Redesigning an antibody Fv against ribosome-binding factor A

A phenylalanine on a beta strand, with a valine and small polar residues nearby, marks this site on ribosome-binding factor A from Chloroflexota. A helix and several loops complete the surface. All structures and binding outcomes here are computer predictions, and none has been measured.

Target, possibly one domain of the protein: MNRRLDRINFTIRKILGEIISTDLSDPRLSSVISVTEVSTSPDLANASVYISVFLNEQTSDDVLKALSAASGKMQKLLSGRVRIRRIPKLTFFIDSHIDDGLRMDTLISDAIASDNK

Starting Fv: VH: DVQLQESGPSLVKPSQTLSLTCSVTGDSIKSDSWSWIRKFPGNRLEYMGYVGSKGKTKYNPSLKSRISITRDTSKNQYYLDLNSVTTEDTATYYCANFFFFYWGQGTLVTVSA VL: DIVLTQSPATLSVTPGNSVSLSCRASQSKEPPEHWYQQKSHESPRLLIKARKIRASGIPSRFSGSGSGTDFTLSINSVETEDFGMYFCQQMGENFVTFGGGTKLEIK

Backbone model:
Amino acid sequence: MNRRLDRINFTIRKILGEIISTDLSDPRLSSVISVTEVSTSPDLANASVYISVFLNEQTSDDVLKALSAASGKMQKLLSGRVRIRRIPKLTFFIDSHIDDGLRMDTLISDAIASDNK
Amino acid sequence: DVQLQESGPSLVKPSQTLSLTCSVTGDSIKSDSWSWIRKFPGNRLEYMGYVGSKGKTKYNPSLKSRISITRDTSKNQYYLDLNSVTTEDTATYYCANFFFFYWGQGTLVTVSA
Amino acid sequence: DIVLTQSPATLSVTPGNSVSLSCRASQSKEPPEHWYQQKSHESPRLLIKARKIRASGIPSRFSGSGSGTDFTLSINSVETEDFGMYFCQQMGENFVTFGGGTKLEIK
């Protein structure tokens, strides 16, 4: 049901926010980063993770590369902190940046798909 | 759901320190960077500053050395200290995360003798 | 320091009419990106992000547009629930700045 998936999404968002802030040392992640939204597939196989970044010295591509490189570590840390049947594979997207207009179209499409559940 | 709540005195005398607490529920303050914003009479908003990962802070230059933002991760709270207040610091004070997805309800602080 | 200048300061409108609110940045490299609405006795809420994208749950009568230093919020067919304060905002290398606000009030 959508309520359980919504609760899973909120839990994953919180824990990923902590992991990014406290457990990752990659210098490309020194910017201010917030996890805006998590969208987990109903089978819990995959999660799209949307982040907001205050870009200063790094590019959005630098941040995405760092998060992608750390996705396995984050998935392992997540498995130790959340009680769900399956720990999703994580894919990261930048939210709310002028240069990311095409990605915003993807976010809108995902929101529309969620409404049809 | 994430909720933020400001608390502290509603009246502060000039030259004193204004001290406010933001209590965060539904999220860990380690998961984000956290801001203070104020709204003056006349509806002007001013961003005051934030505290982020590992205690890093950044402040609005207009507040110079008067402002301090700190956090206590064990209490899941963060704090505003504004020194040497004047009547011009009378405002509604809001806590919010850095990207403004979550806001507190605001607390009016009046500075008067 | 960047300054965001909003105009007009107050805009009186009869419900059903359309309005445009202006936000202009003093520097071209840090354009306004977001619009917030604040109704009486409420906290601000995000209306428009990334200059033209409505935030989740925002009615289609709200739209954002602009180029360079100019940023406009349009409200087609204003409803009584729309009255309140509107703020533009930028987040850039020079920190976080809000515009001075536009009060939308009933004519």

H: and L: mark the antibody's heavy and light chains, each numbered sequentially, and residues without a prefix belong to the target. Each step mutates the template, the best design so far, and is compared with it.

Step 1. K to I at position H:30, F to T at H:98 and A to H at L:50 together make computed binding go up. In CDR-H1, H:I30 keeps the contact with E18 and the backbone hydrogen bond to S21, but leaves T22. In CDR-H3, the smaller H:T98 gives up V32 and retains F54. In CDR-L2, the histidine rests against D95 and S96, whereas alanine only grazed H97. The antibody also repositions, bringing L:V96 against F54. No single mutation can take the credit, and all three enter the template.

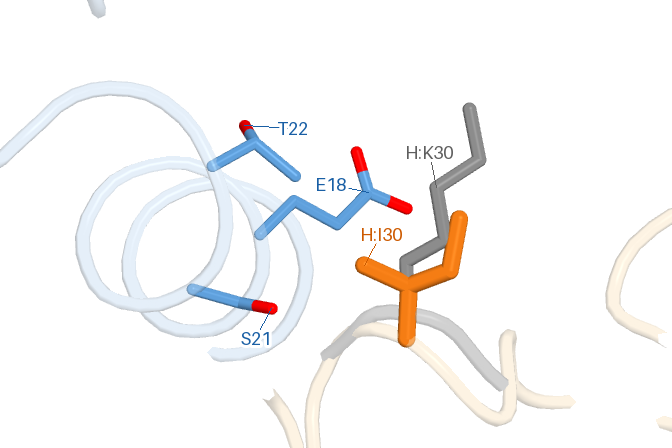
K to I at H:30 near E18, S21 and T22, with the old side chain gray, the new one orange and target residues blue. Throughout, dashed lines are the polar contacts of just the one model drawn; the text follows the consensus of the predictions, so the two can differ.

Step 2. With K to L at position H:56, the predicted effect is neutral. This CDR-H2 lysine only brushes S30, and leucine finds no lasting partner, so little seems to be at stake. The template is unchanged.

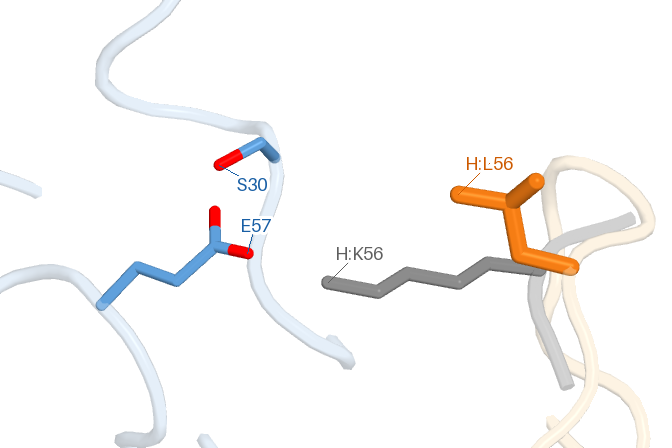
K to L at H:56, with S30 and E57.

Step 3. D to E at position H:27, S to K at H:31 and F to V at L:95 send computed binding sharply down, and the complex cannot be modelled reliably. In the template, H:D27 forms a salt bridge with R13, H:S31 sits against K14 and G17, and L:F95 skims L55. A lysine at H:31 could crowd the helix and repel K14, though this is not tested alone. The mutations are dropped.

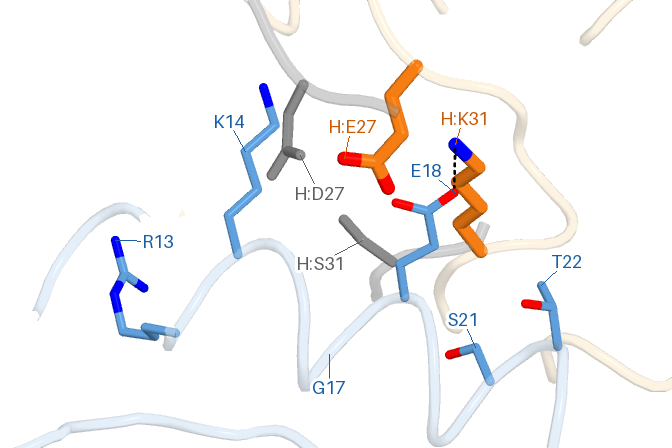
S to K at H:31 and D to E at H:27, beside R13, K14, G17, E18, S21 and T22.

Step 4. E to Y at position L:93 has a positive predicted effect and joins the template. The CDR-L3 glutamate lightly touches L55 and N56, and tyrosine lightly touches only L55. Elsewhere, L:K49 loses its salt bridge with D95. These contacts do not explain the gain.

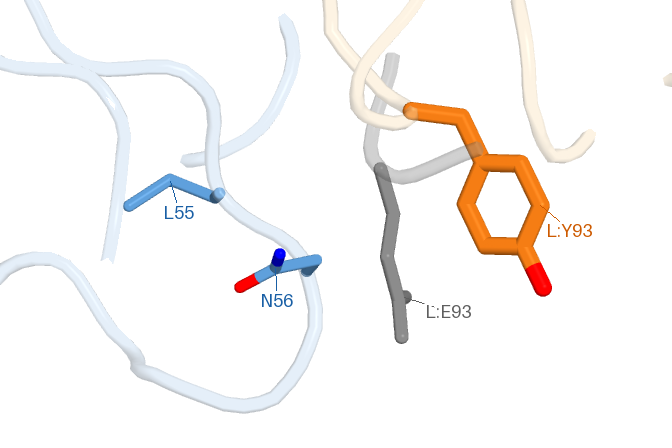
E to Y at L:93, with L55 and N56.

Step 5. After F to W at position H:99 and F to V at H:100, computed binding goes up. Tryptophan keeps phenylalanine's contacts with V32, S34, S52 and V53, extends to T36 and F54, and hydrogen-bonds to S34. Its broad ring and NH group plausibly suit this partly polar sheet. H:S33 also gains a backbone hydrogen bond to S34, while H:K54 loses its bond to I20. Neither residue at H:100 steadily meets the target, though an indirect contribution remains possible. Both mutations are carried forward.

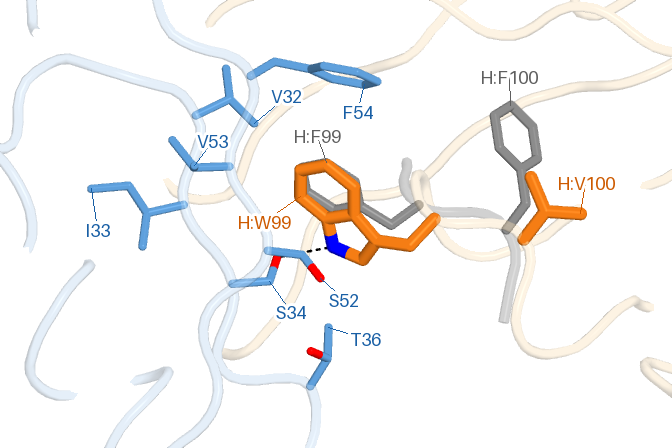
F to W at H:99 and F to V at H:100, with V32, I33, S34, T36, S52, V53 and F54.

Step 6. The predicted effect of W to A at position H:99, F to Q at H:101 and P to G at L:31 is strongly negative. Alanine only grazes the sheet that tryptophan covered, and glycine loses proline's contact with I98. Glutamine stays against T36 and adds a hydrogen bond to its backbone, but the antibody moves and the H:S33 bond to S34 breaks. The missing tryptophan is a likely cause, though not isolated here. The template stands.

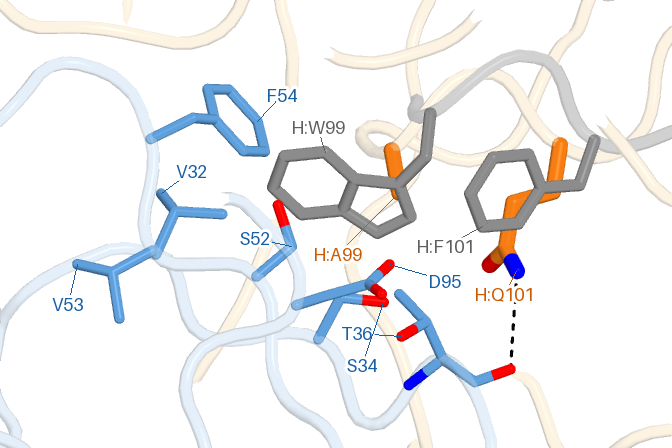
W to A at H:99 and F to Q at H:101, with V32, S34, T36, S52, V53, F54 and D95.

Step 7. With T to R at position H:98 and P to R at L:31, computed binding goes far down, leaving no trustworthy arrangement of the complex. The original residues rest against F54 and I98, respectively. Long, charged arginines may fit poorly beside these hydrophobic partners, and neither is kept.

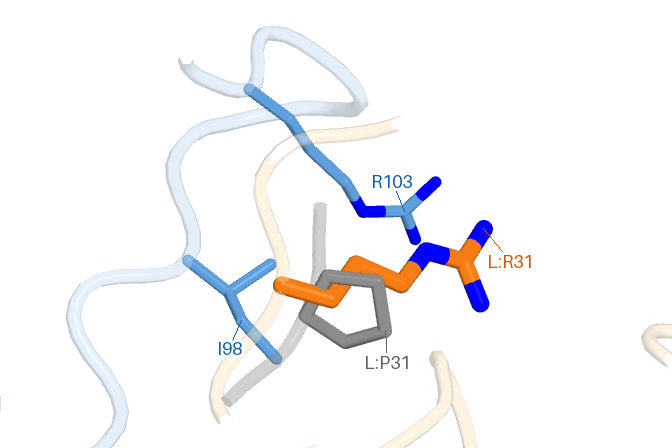
P to R at L:31, laid onto the earlier design's pose, with I98 and R103.

Step 8. H to P at position L:50 has a large negative predicted effect and is rejected. In the template, histidine hydrogen-bonds to both the side chain and backbone of D95 and lies against S96. Proline has no hydrogen-bond donor and only brushes these residues. The antibody settles differently, and H:W99 loses V32. New contacts, including L:M91 with I98, apparently cannot compensate.

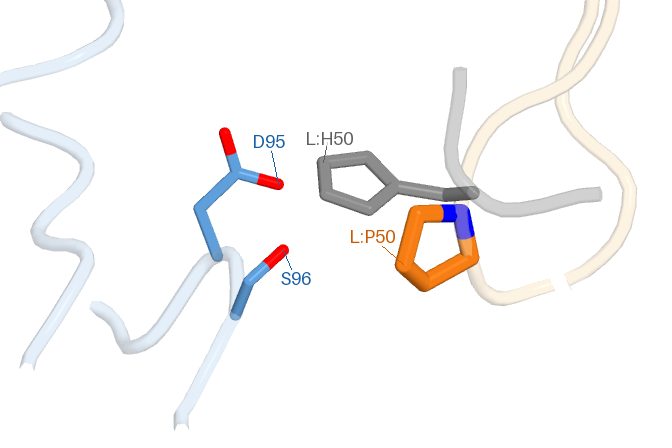
H to P at L:50, with D95 and S96.

Step 9. W to N at position H:99 drives computed binding steeply down. Asparagine offers a hydrogen bond to S52 in place of tryptophan's broad coverage of the sheet. The antibody shifts, bringing H:Y50 and H:K58 against L55 and breaking the H:S33 bond to S34. This lone mutation suggests that a small polar group cannot replace the ring, so tryptophan stays.

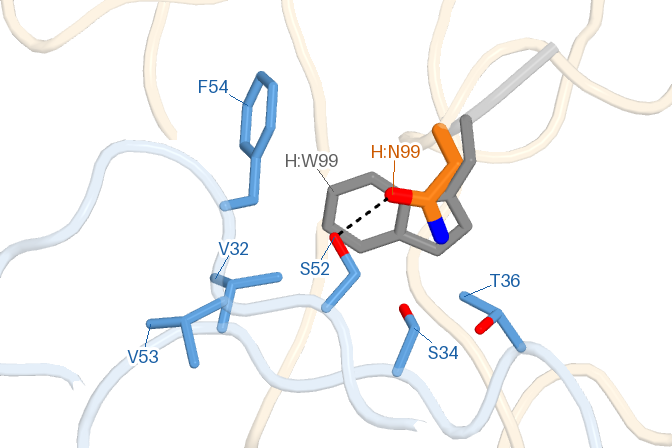
W to N at H:99, with V32, S34, T36, S52, V53 and F54.

Step 10. Combining W to N at position H:99 with P to L at L:32 and G to T at L:92 gives a strongly negative predicted effect. Asparagine again bonds only to S52 in a displaced complex. L:32 has no stable contact before or after, and L:92 trades faint contacts with F54 and R103 for one with L55. The light-chain mutations do not make up for the lost ring, and the set is discarded.

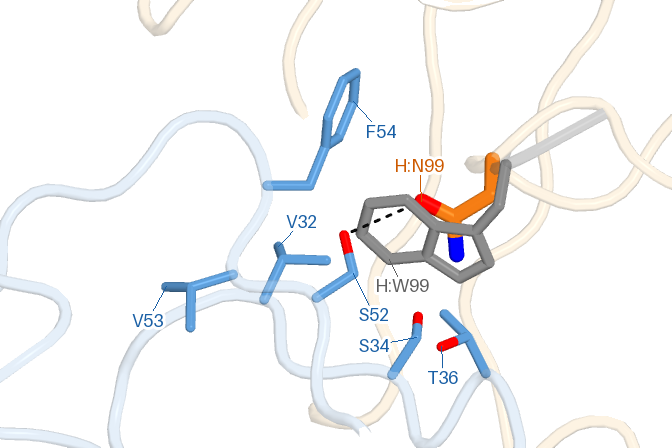
W to N at H:99 in the triple mutant, with V32, S34, T36, S52, V53 and F54.

Step 11. K to M at position H:54, K to L at L:29 and E to F at L:30 take computed binding far down, with no dependable model of the complex. In the template, H:K54 lies against S21 and hydrogen-bonds to the backbone of L29, while the two CDR-L1 residues have no steady partners. Methionine lacks the amino group for such a bond, which may contribute. The template is retained.

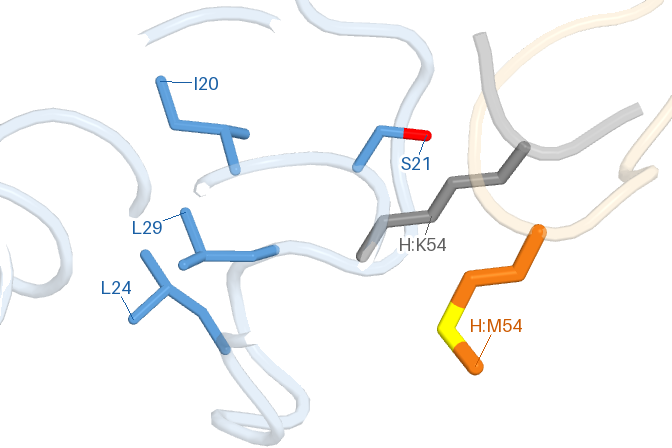
K to M at H:54, with I20, S21, L24 and L29.

Step 12. For T to S at position H:98, the predicted effect is strongly negative. Serine still touches F54 and even adds a hydrogen bond to S34, so the contacts do not account for the drop. Threonine's extra methyl group may fill space or steady CDR-H3, and threonine remains.

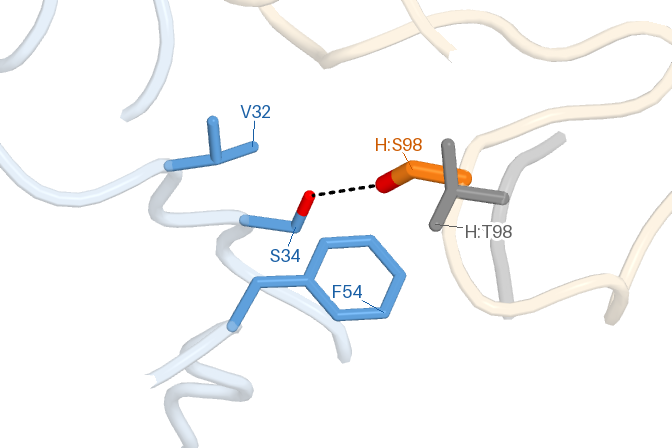
T to S at H:98, with V32, S34 and F54.

Step 13. When D to L at position H:27 accompanies F to K at H:101, computed binding goes sharply down and the antibody cannot be placed with confidence. Leucine cannot form aspartate's salt bridge with R13, and lysine replaces the ring resting against T36. Either could be responsible, and both are dropped.

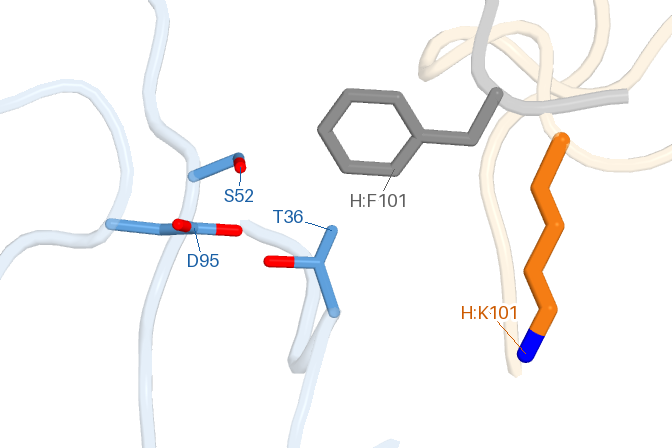
F to K at H:101, laid onto the earlier design's pose, with T36, S52 and D95.

Step 14. On its own, K to A at position H:54 has a large negative predicted effect. Alanine loses both the contact with S21 and the hydrogen bond to the L29 backbone. Together with step 11, this suggests that lysine's reach and polar tip are useful here. The template keeps it.

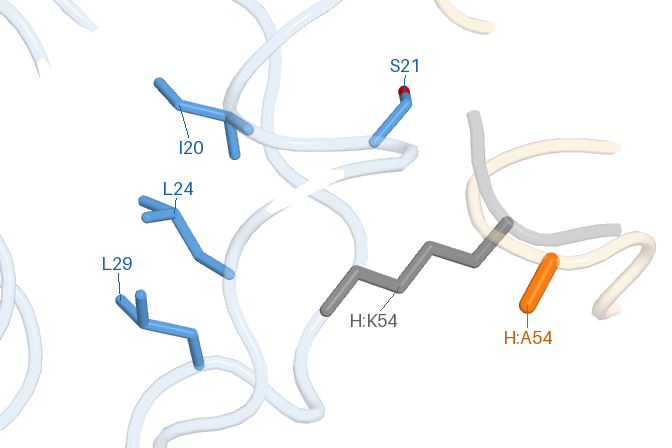
K to A at H:54, with I20, S21, L24 and L29.

Step 15. S to V at position H:31, S to K at H:53 and K to Q at H:56 bring computed binding steeply down, and no reliable complex emerges. In the template, H:S31 lies against K14 and G17, H:S53 hydrogen-bonds with S21 and the I33 backbone, and H:K56 skims S30 and N56. Larger residues may not fit where the serines sit, but the effects cannot be separated. None is adopted.

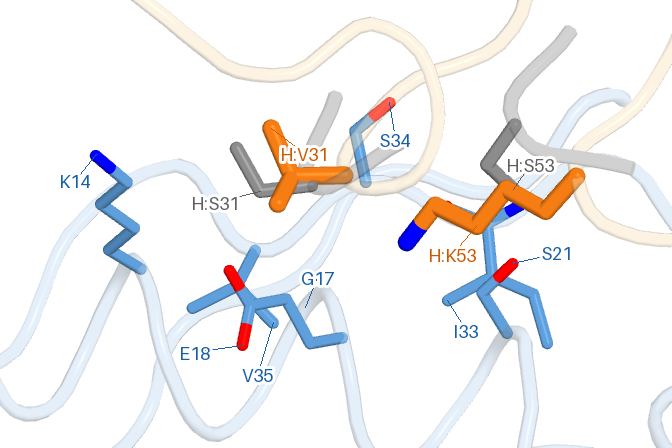
S to K at H:53 and S to V at H:31, with K14, G17, E18, S21, I33, S34 and V35.

Step 16. With G to D at position H:26, K to L at L:29 and Y to D at L:93, the predicted effect is positive. H:26 still just grazes F10, and L:29 still has no steady partner. Aspartate at L:93 gives up the contact tyrosine makes with L55 in this template, but neighboring L:N94 now rests against L55 and hydrogen-bonds to its backbone. The benefit may therefore be indirect. All three enter the template.

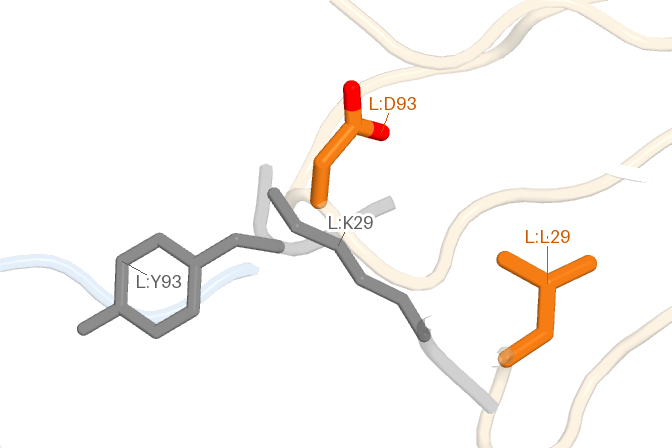
Y to D at L:93 and K to L at L:29, with the old binder laid onto the new pose and no target residue close enough to draw.

Step 17. D to L at position H:26 and K to T at H:56 leave computed binding about level. Leucine brushes F10 as aspartate did, while threonine exchanges lysine's hydrogen bond to the S30 backbone for contact with V32. Both positions seem tolerant, and the template stays as it is.

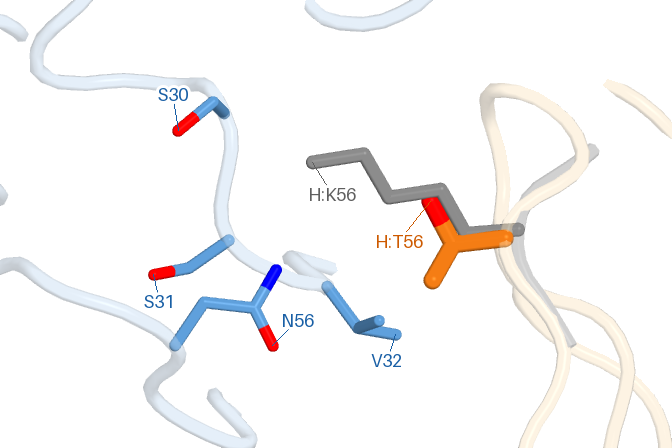
K to T at H:56, with S30, S31, V32 and N56.

Step 18. D to Y at position H:32 makes computed binding go far down, and the complex can no longer be confidently modelled. The CDR-H1 aspartate hydrogen-bonds to S34. A bulky ring probably disrupts that bond and crowds the strand, so the mutation is rejected.

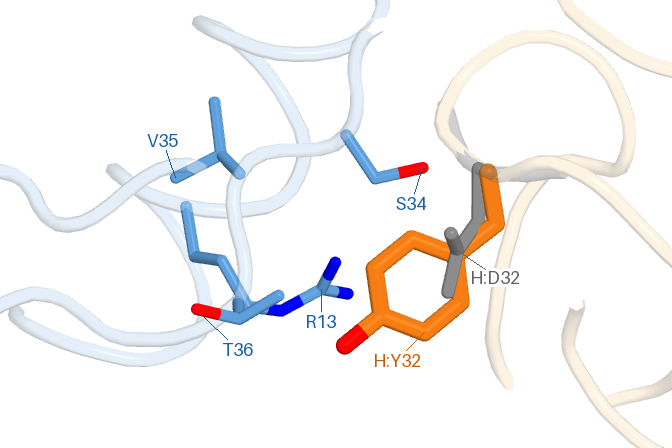
D to Y at H:32, with R13, S34, V35 and T36.

The best design comes from step 16, with a confidently modelled interface and predicted binding far above the start. It differs from the start by H:D26, H:I30, H:T98, H:W99, H:V100, L:L29, L:H50 and L:D93.

Final Fv: VH: DVQLQESGPSLVKPSQTLSLTCSVTDDSIISDSWSWIRKFPGNRLEYMGYVGSKGKTKYNPSLKSRISITRDTSKNQYYLDLNSVTTEDTATYYCANTWVFYWGQGTLVTVSA VL: DIVLTQSPATLSVTPGNSVSLSCRASQSLEPPEHWYQQKSHESPRLLIKHRKIRASGIPSRFSGSGSGTDFTLSINSVETEDFGMYFCQQMGDNFVTFGGGTKLEIK

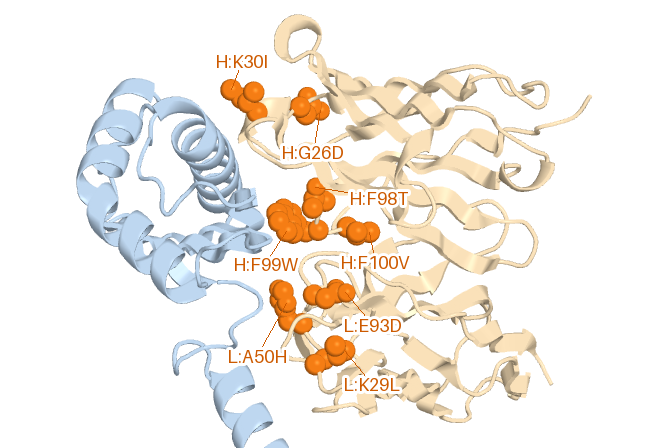
The final complex, with the target pale blue, the binder pale orange and side chains that differ from the start shown as orange spheres.

For this target, the predictions favor a large aromatic at H:99, best tryptophan among those tried, covering the sheet from V32 to F54 and hydrogen-bonding to S34. Around it, single mutations support threonine at H:98 against F54, aspartate at H:32 for S34, lysine at H:54 reaching the L29 backbone, and histidine at L:50 beside D95. Evidence from combined mutations is less certain, but favors an aspartate at H:27 facing R13, small serines at H:31 and H:53, and phenylalanine at H:101 over T36. H:56 and probably H:26 allow more freedom.

The predictions argue against shrinking H:99 or H:54, adding bulk at H:32, and placing proline at L:50 or serine at H:98. They also caution against giving up a close fit for an extra hydrogen bond.